# Editing a minibinder against an Spx/MgsR family protein

The target is an Spx/MgsR family RNA polymerase-binding regulatory protein from Pseudomonadota.

Target sequence: MPNVLYGISQCDSVKKARRWLDQREIPYQFHDFRRDGLSLACLQSWLAQQPDLSLLNRKSTTWRQLSAEQQALADNPATLLDVLQQYPTLIKRPVLQTAQRIEVGFSEARYEECFPHAQ

Starting binder sequence: GISDKEFIETKKKIIRIKRRIKRLKRIRRERGLEEDEDLNDEIDDLYNQLLLAQDLVKDYLAAQ

Predicted starting complex, target first:
Amino acid sequence: MPNVLYGISQCDSVKKARRWLDQREIPYQFHDFRRDGLSLACLQSWLAQQPDLSLLNRKSTTWRQLSAEQQALADNPATLLDVLQQYPTLIKRPVLQTAQRIEVGFSEARYEECFPHAQ
Amino acid sequence: GISDKEFIETKKKIIRIKRRIKRLKRIRRERGLEEDEDLNDEIDDLYNQLLLAQDLVKDYLAAQ
């Protein structure tokens, strides 16, 4: 199973993640949300692995533009999937998918935990 | 498609987004906040908004 990095190539966090992986010669495929789309099955898998609401970027302008009703739906794990399908710009970037799990956002510490032997 | 009025406003929005990205990246550098998740999420959202606005402008021009 290849590692897959999802995001938008122009984002700083995505660039940092790609550089971190490249420097350690960790192979991965890049998946651009806007060009390649994002399937329902993929979102379902991510939400199953991230049971808190960590996928949701509440710092986004998209979040601030939602109605109070839509924000309540996003804050409910039972309905979050529906909201993310309608507003994929709410999803934090990048998402790194490994054989074992996903990581949301870029953190050197968390990436080191994903690849403890990639020194 | 966006209207002529929305096109003009979108071009103004692009300029404002670019300025805000520059400002936030300067603050991040000056305060050593390169690992601050909230700040990085905000900057990444601004890049996403920039791309969406640029796509709207591109689509408007292609439809002329």
């Amino acid at each position: 199973m290849p590692n897959v990095l999802y995001g938008i190539s122009q984002c700083d966090s995505v660039k940092k993640a790609r550089r971190w992986l490249d420097q350690r010669e960790i192979p991965y495929q890049f998946h651009d949300f806007r060009r390649d789309g994002l399937s329902l099955a993929c979102l379902q898998s991510w939400l199953a692995q991230q049971p808190d609401l960590s996928l949701l970027n509440r710092k986004s302008t998209t979040w601030r533009q939602l109605s109070a009703e839509q924000q309540a739906l996003a804050d409910n794990p039972a309905t979050l999937l529906d909201v993310l399908q309608q507003y994929p710009t709410l999803i934090k970037r990048p998402v790194l998918q490994t054989a074992q799990r996903i990581e949301v956002g870029f953190s050197e510490a968390r990436y080191e935990e994903c690849f403890p032997h990639a020194q | 498609g966006i209207s002529d009025k929305e096109f003009i406003e979108t071009k103004k929005k692009i300029i404002r987004i670019k300025r805000r990205i520059k400002r936030l990246k300067r603050i991040r550098r000056e305060r050593g906040l390169e690992e601050d998740e909230d700040l990085n999420d905000e900057i990444d959202d601004l890049y996403n908004q920039l791309l969406l606005a640029q796509d709207l402008v591109k689509d408007y021009l292609a439809a002329q």

All structures and outcomes here are computed, with each edit's effect inferred from a predicted interface rather than measured.

## Trial 1: Asp44 to Asn, Leu51 to Lys

Changing binder Asp44 to Asn and Leu51 to Lys is predicted to be very damaging. In the starting design, our first baseline, both sit on helix 2. Asp44 hydrogen-bonds to the target's Ser13 side chain and Asp12–Ser13 backbone, while Leu51 rests against target Ile8, Gln10 and Arg34. Lysine could be repelled by that arginine, but the variant has no reliable placement on the target to show this.

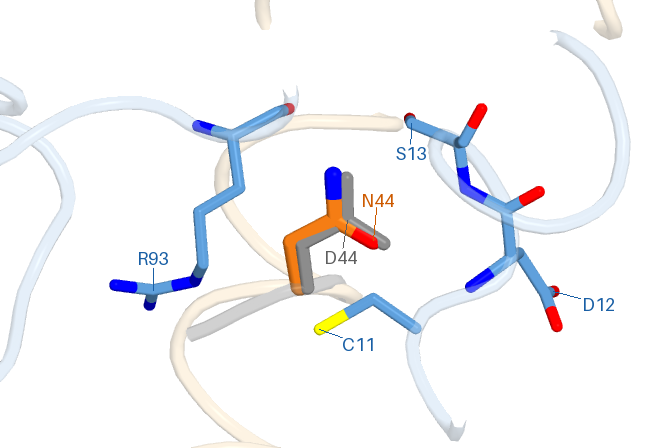
Asp44 to Asn, overlaid on the baseline pose near target Cys11, Asp12, Ser13 and Arg93, with the old side chain gray, the new one orange and target residues blue. Throughout, dashed lines are the polar contacts of just the one model drawn; the text goes by what most predictions agree on, which may be fewer bonds.

## Trial 2: Asp44 to Asn, Tyr47 to Asn

With binder Asp44 to Asn and Tyr47 to Asn, predicted binding is sharply reduced. Tyr47 lies across target Gln10, Cys11 and Asp12, so the pair removes a ring and a charge from the same patch. The binder's position again becomes uncertain, leaving the cause unresolved, and the baseline stands.

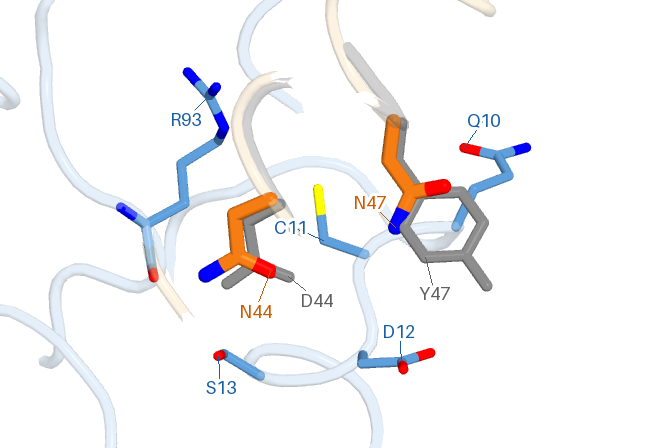
Asp44 to Asn and Tyr47 to Asn, overlaid on the baseline pose beside target Gln10 through Ser13 and Arg93.

## Trial 3: Glu34 to Lys, Asn40 to Leu

The binder carrying Glu34 to Lys and Asn40 to Leu is predicted to bind more weakly. Glu34, in the loop, and Asn40, on helix 2, only graze target Lys16, with Asn40 also brushing target Ser13. A positive charge or a greasy side chain may suit that lysine poorly, though the model finds no dependable pose. Neither edit is kept.

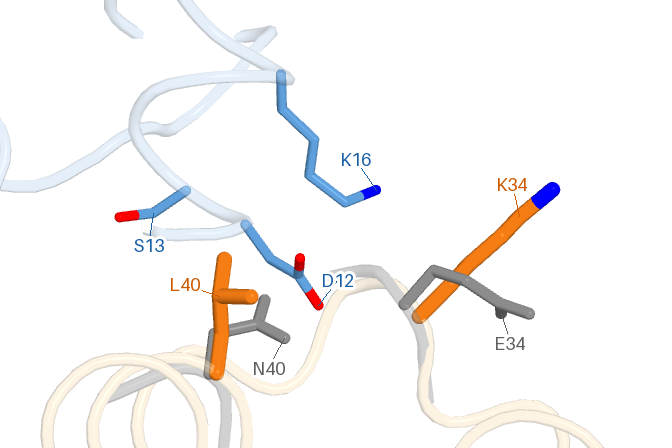
Asn40 to Leu and Glu34 to Lys, with target Asp12, Ser13 and Lys16.

## Trial 4: Glu35 to Met, Asp44 to Gly

Binder Glu35 to Met with Asp44 to Gly is predicted to diminish binding greatly. Methionine removes a loop charge that sits near the like-charged target Glu108. Glycine, however, gives up Asp44's side-chain hydrogen bonds and tends to loosen helices. That cost plausibly dominates, but with the docking uncertain it remains a guess. The baseline holds.

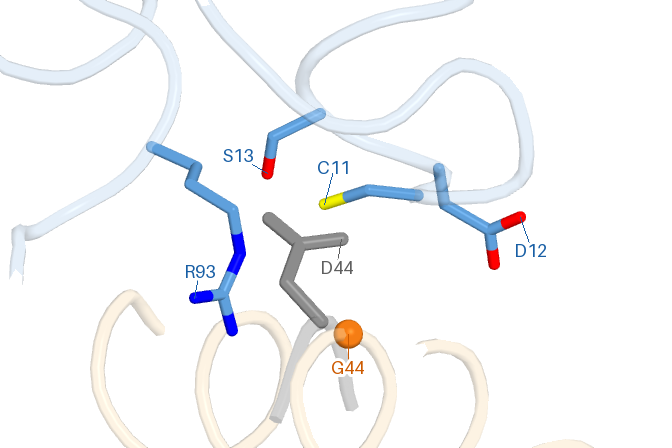
Asp44 to Gly, with target Cys11, Asp12, Ser13 and Arg93.

## Trial 5: Ile43 to Val, Asn48 to Leu

Changing binder Ile43 to Val and Asn48 to Leu is predicted to boost binding greatly. On helix 2, Asn48 only skims target Ile8, Thr89 and Arg93, whereas leucine settles against Ile8 and Thr89. A nonpolar side chain suits the isoleucine and the threonine's methyl group. Val43, like the residue it replaces, hardly reaches target Asp12.

The new packing is the likelier explanation, although neither edit is tested alone. Both enter the baseline.

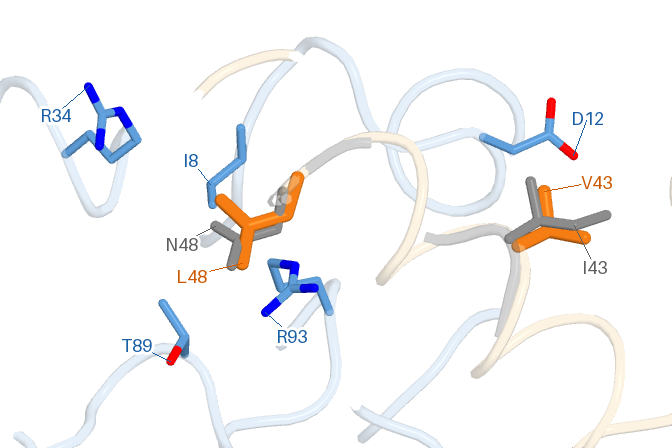
Asn48 to Leu and Ile43 to Val, with target Ile8, Asp12, Arg34, Thr89 and Arg93.

## Trial 6: Leu48 to Val, Gln49 to His

Predicted binding is reduced by binder Leu48 to Val and Gln49 to His. Valine still meets target Ile8 and Thr89 and adds Arg93, while histidine keeps glutamine's contact with target Thr61. The contacts therefore don't explain the loss. Both new residues favor helices less than the old ones, which may matter on helix 2. The baseline is unchanged.

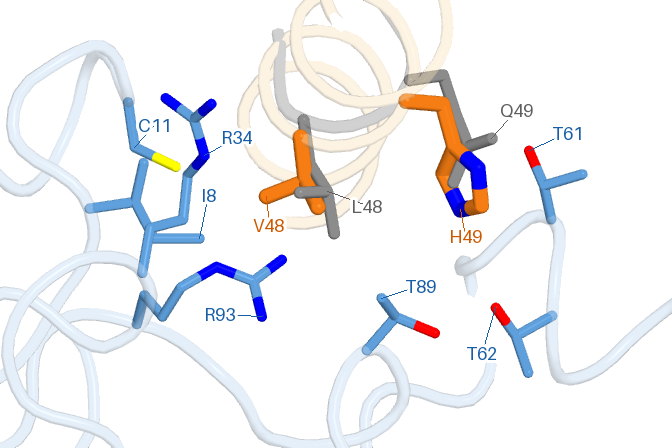
Leu48 to Val and Gln49 to His, with target residues including Ile8, Thr61, Thr89 and Arg93.

## Trial 7: Gln49 to His, Leu51 to Asp

Pairing binder Gln49 to His with Leu51 to Asp is predicted to be damaging. His49 stays against target Thr61. Where Leu51 leans on target Gln10 and Arg34, aspartate hydrogen-bonds to the first, forms a salt bridge with the second and touches target Ile8. Further polar contacts appear, including a salt bridge from binder Asp55 to target Arg35.

These gains may not repay the cost of taking charged groups out of water, or the histidine may be responsible. The pair is set aside.

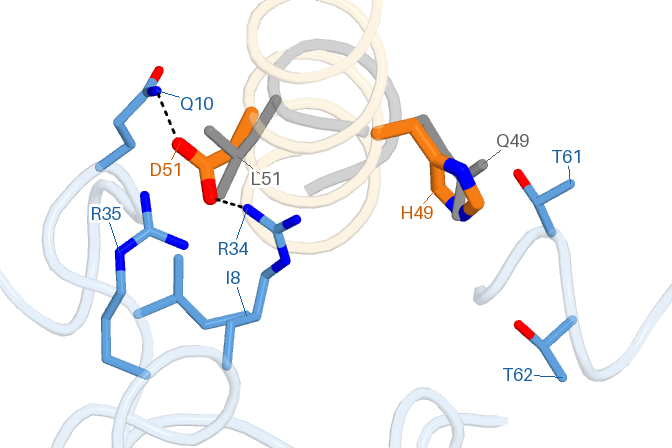
Leu51 to Asp and Gln49 to His, with target residues including Gln10, Arg34, Arg35 and Thr61.

## Trial 8: Arg28 to His, Asp55 to Ala

With Arg28 to His and Asp55 to Ala, the binder is predicted to bind much more weakly. Arg28, on helix 1, forms a salt bridge with target Asp12, despite lying near the positive target Lys16. Asp55, on helix 2, pairs with target Arg34. Neither replacement holds a lasting contact, and binder Leu51 also slips off Arg34. Losing both charge pairs probably explains the drop, and the baseline keeps them.

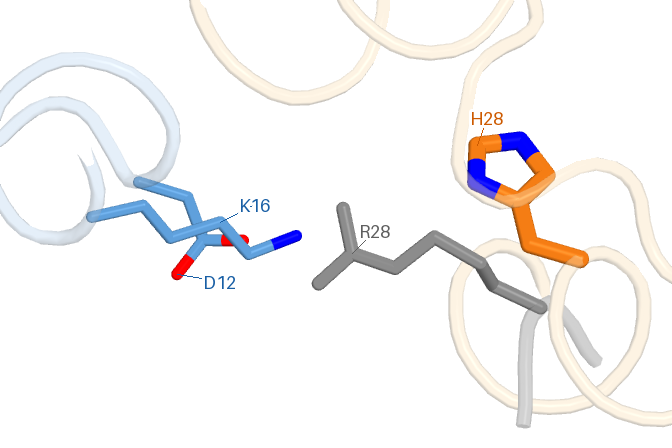
Arg28 to His, with target Asp12 and Lys16.

## Trial 9: Asp44 to Phe, Leu51 to Phe

Binder Asp44 to Phe and Leu51 to Phe are together predicted to be highly damaging. A phenyl ring cannot reproduce Asp44's hydrogen bonds to target Asp12 and Ser13, and may be too bulky there. The other ring could crowd target Gln10 and Arg34. No convincing pose emerges to test either idea, and both edits are dropped.

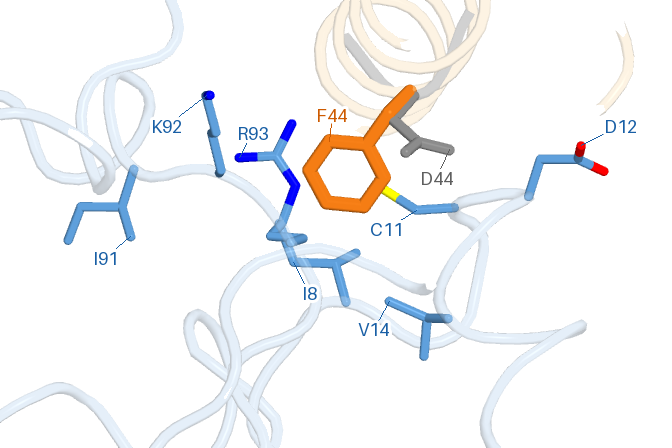
Asp44 to Phe, overlaid on the baseline pose among target residues including Cys11, Asp12, Lys92 and Arg93.

## Trial 10: Glu42 to Tyr, Asp45 to His

After binder Glu42 to Tyr and Asp45 to His, predicted binding is greatly reduced. On helix 2, Glu42 only brushes target Lys59, but Asp45 nestles against target Ser60 and Thr61, hydrogen-bonding to the threonine's backbone and side chain. Histidine may not fit that arrangement, and the pair removes negative charge from a lysine-bearing region. The variant cannot be placed reliably, and the baseline stays.

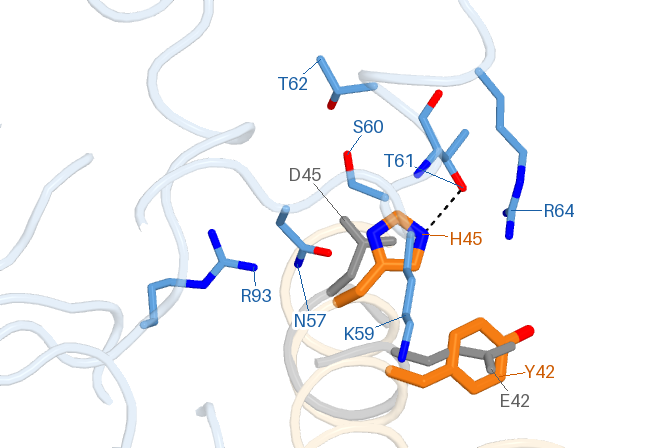
Asp45 to His and Glu42 to Tyr, with target residues including Lys59, Ser60 and Thr61.

## Trial 11: Arg28 to Phe, Leu52 to Arg

Changing binder Arg28 to Phe and Leu52 to Arg is predicted to diminish binding sharply. Leu52, on helix 2, scarcely meets target Arg34, while arginine reaches target Thr89 and hydrogen-bonds to it. Phe28 loses the salt bridge to target Asp12 and finds no stable partner. That echoes trial 8, although adding positive charge near Arg34 could also hurt. Neither edit goes forward.

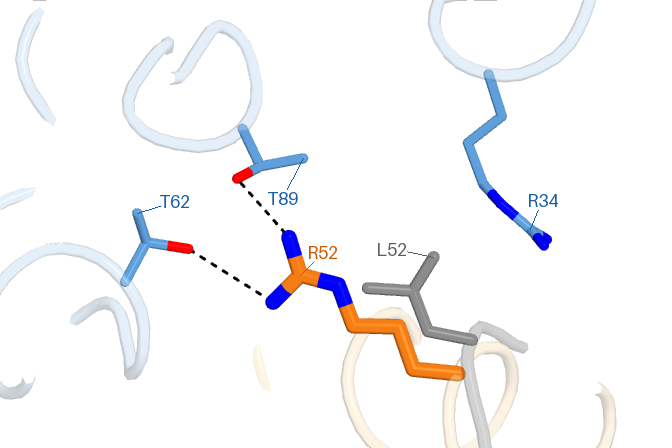
Leu52 to Arg, with target Arg34, Thr62 and Thr89.

## Trial 12: Leu48 to Met, Leu51 to Gly

The binder with Leu48 to Met and Leu51 to Gly is predicted to bind far more weakly. Methionine keeps target Ile8 and Thr89 and extends to Phe33 and Arg93. Glycine trades leucine's packing against target Gln10 and Arg34 for a backbone hydrogen bond to Arg34, and binder Asp45 no longer packs against target Thr61. Lost bulk and a more flexible helix could outweigh methionine's reach. Both leucines stay.

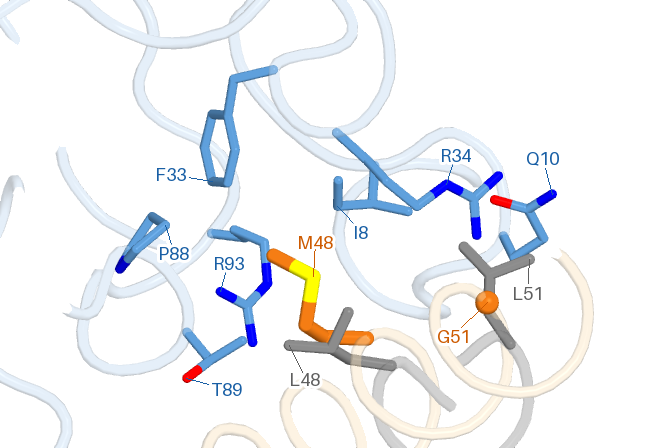
Leu48 to Met and Leu51 to Gly, with target residues including Ile8, Gln10, Phe33, Arg34 and Thr89.

## Trial 13: Tyr47 to Glu, Gln49 to Leu

Binder Tyr47 to Glu with Gln49 to Leu is predicted to diminish binding. Glutamate gains a hydrogen bond to the target's Asp12 backbone, but loses target Gln10 and brings a negative charge close to Asp12's own. Leu49 remains on target Thr61, while binder Asp45 loses its packing there and binder Glu35 sits near target Glu108. Charge repulsion is a plausible cause, and the baseline is retained.

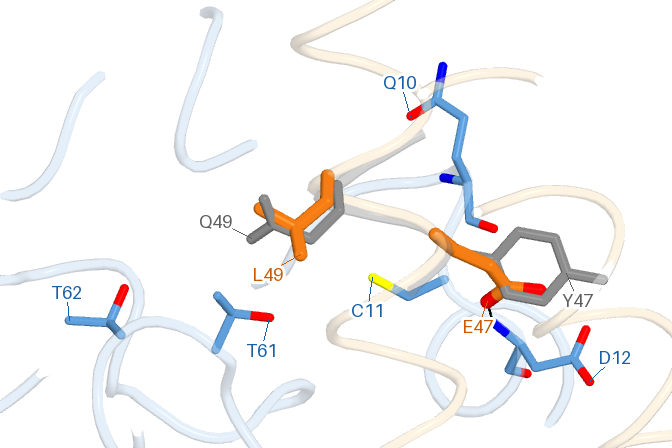
Tyr47 to Glu and Gln49 to Leu, with target Gln10, Cys11, Asp12, Thr61 and Thr62.

## Trial 14: Asn40 to Asp, Asp41 to Thr

Predicted binding is strongly reduced with binder Asn40 to Asp and Asp41 to Thr. Asn40 only grazes target Ser13. Asp41, its neighbor on helix 2, rests against target Asn57 and Lys92, with a backbone hydrogen bond to the former and a salt bridge to the latter. Branched threonine might disturb this fit, but the pose is too uncertain to assign blame. The pair is discarded.

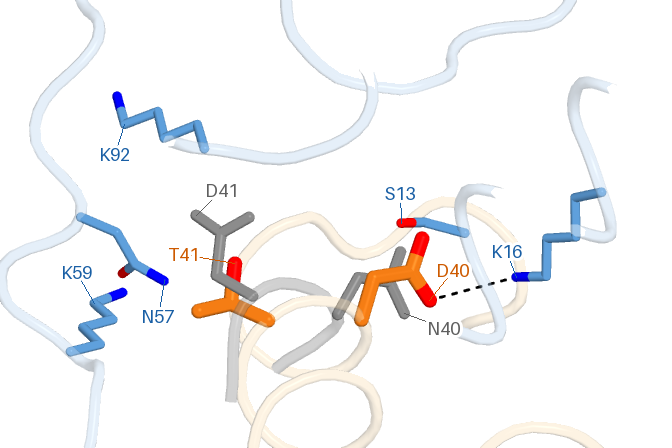
Asp41 to Thr and Asn40 to Asp, with target Ser13, Lys16, Asn57, Lys59 and Lys92.

## Trial 15: Asn40 to Asp, Leu52 to Arg

Combining binder Asn40 to Asp with Leu52 to Arg is predicted to be very damaging. Asp40 gains a salt bridge to target Lys16, but binder Asp41 loses its hydrogen bond to target Asn57. Arg52 this time only skims target Thr62 and Thr89. These modest shifts don't readily account for so large a drop, though each edit has already appeared in a weaker prediction. The baseline holds.

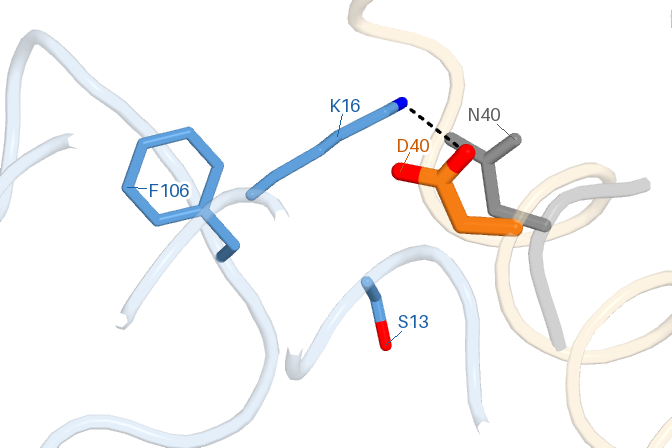
Asn40 to Asp, with target Ser13, Lys16 and Phe106.

## Trial 16: Asp44 to Asn, Tyr47 to Asn

With binder Asp44 to Asn and Tyr47 to Asn, predicted binding is greatly improved. Asn44 preserves the hydrogen bonds to target Asp12 and Ser13 and adds one to the target's Arg93 backbone, plausibly because an amide can donate as well as accept. Asn47 stays against target Gln10 and Cys11 and bonds to the Asp12 backbone, without the charge that Glu47 brought.

Elsewhere, binder Val43 now packs against target Asp12, and binder Glu35 bonds to the target's Glu108 backbone. Binder Asp41 gives up its hydrogen bond to target Asn57 and its salt bridge to target Lys92.

This is the same pair as in trial 2, now on a baseline containing Val43 and Leu48. Those edits may steady the binder enough for the asparagines to find their partners. Both asparagines are kept.

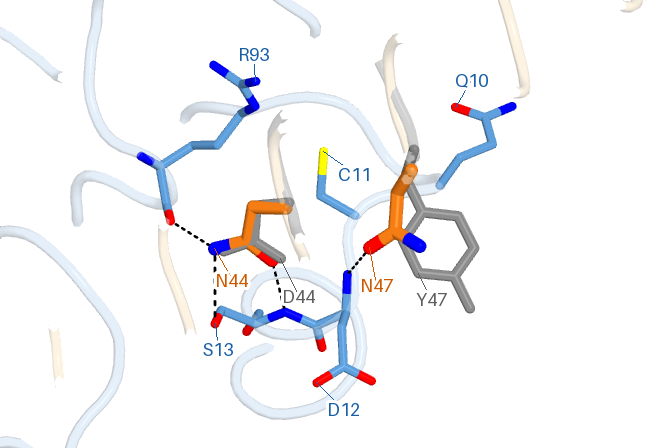
Asp44 to Asn and Tyr47 to Asn, with target Gln10 through Ser13 and Arg93.

## The final design

The best design overall comes from trial 16 and carries Ile43 to Val, Asp44 to Asn, Tyr47 to Asn and Asn48 to Leu. Its interface is confidently modelled, and it is predicted to bind much more tightly than the starting design.

Final binder sequence: GISDKEFIETKKKIIRIKRRIKRLKRIRRERGLEEDEDLNDEVNDLNLQLLLAQDLVKDYLAAQ

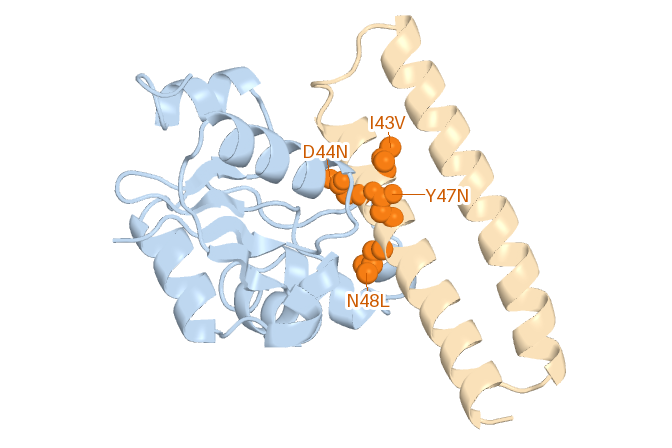
The final complex, with the target pale blue, the binder pale orange and side chains that differ from the start as orange spheres.

## What this target wants from a binder

The predictions favor a helix that combines nonpolar packing with compact hydrogen-bonding side chains. Binder Leu48 covers target Ile8 and Thr89, and Leu51 rests on target Gln10 and Arg34. With Val43 and Leu48 present, asparagines at binder positions 44 and 47 suit the target's Gln10–Ser13 stretch. Binder Asp45 and Gln49 hold target Thr61, while Asp41 fits against target Asn57 and Lys92.

Around this center, the favored design matches charges: binder Lys25 and Arg28 with target Asp12, binder Glu37 with target Arg110, and binder Asp55 with target Arg34.

The predictions disfavor variants with glycine or phenylalanine at binder position 44 or 51, a charge at 51, an acid at 47, arginine at 52, or replacements for Asn40 or Arg28. Every trial changes two residues, so these warnings about single positions are provisional. Extra contacts alone do not ensure better predicted binding, and a pair that fares poorly on one baseline can be favored on another.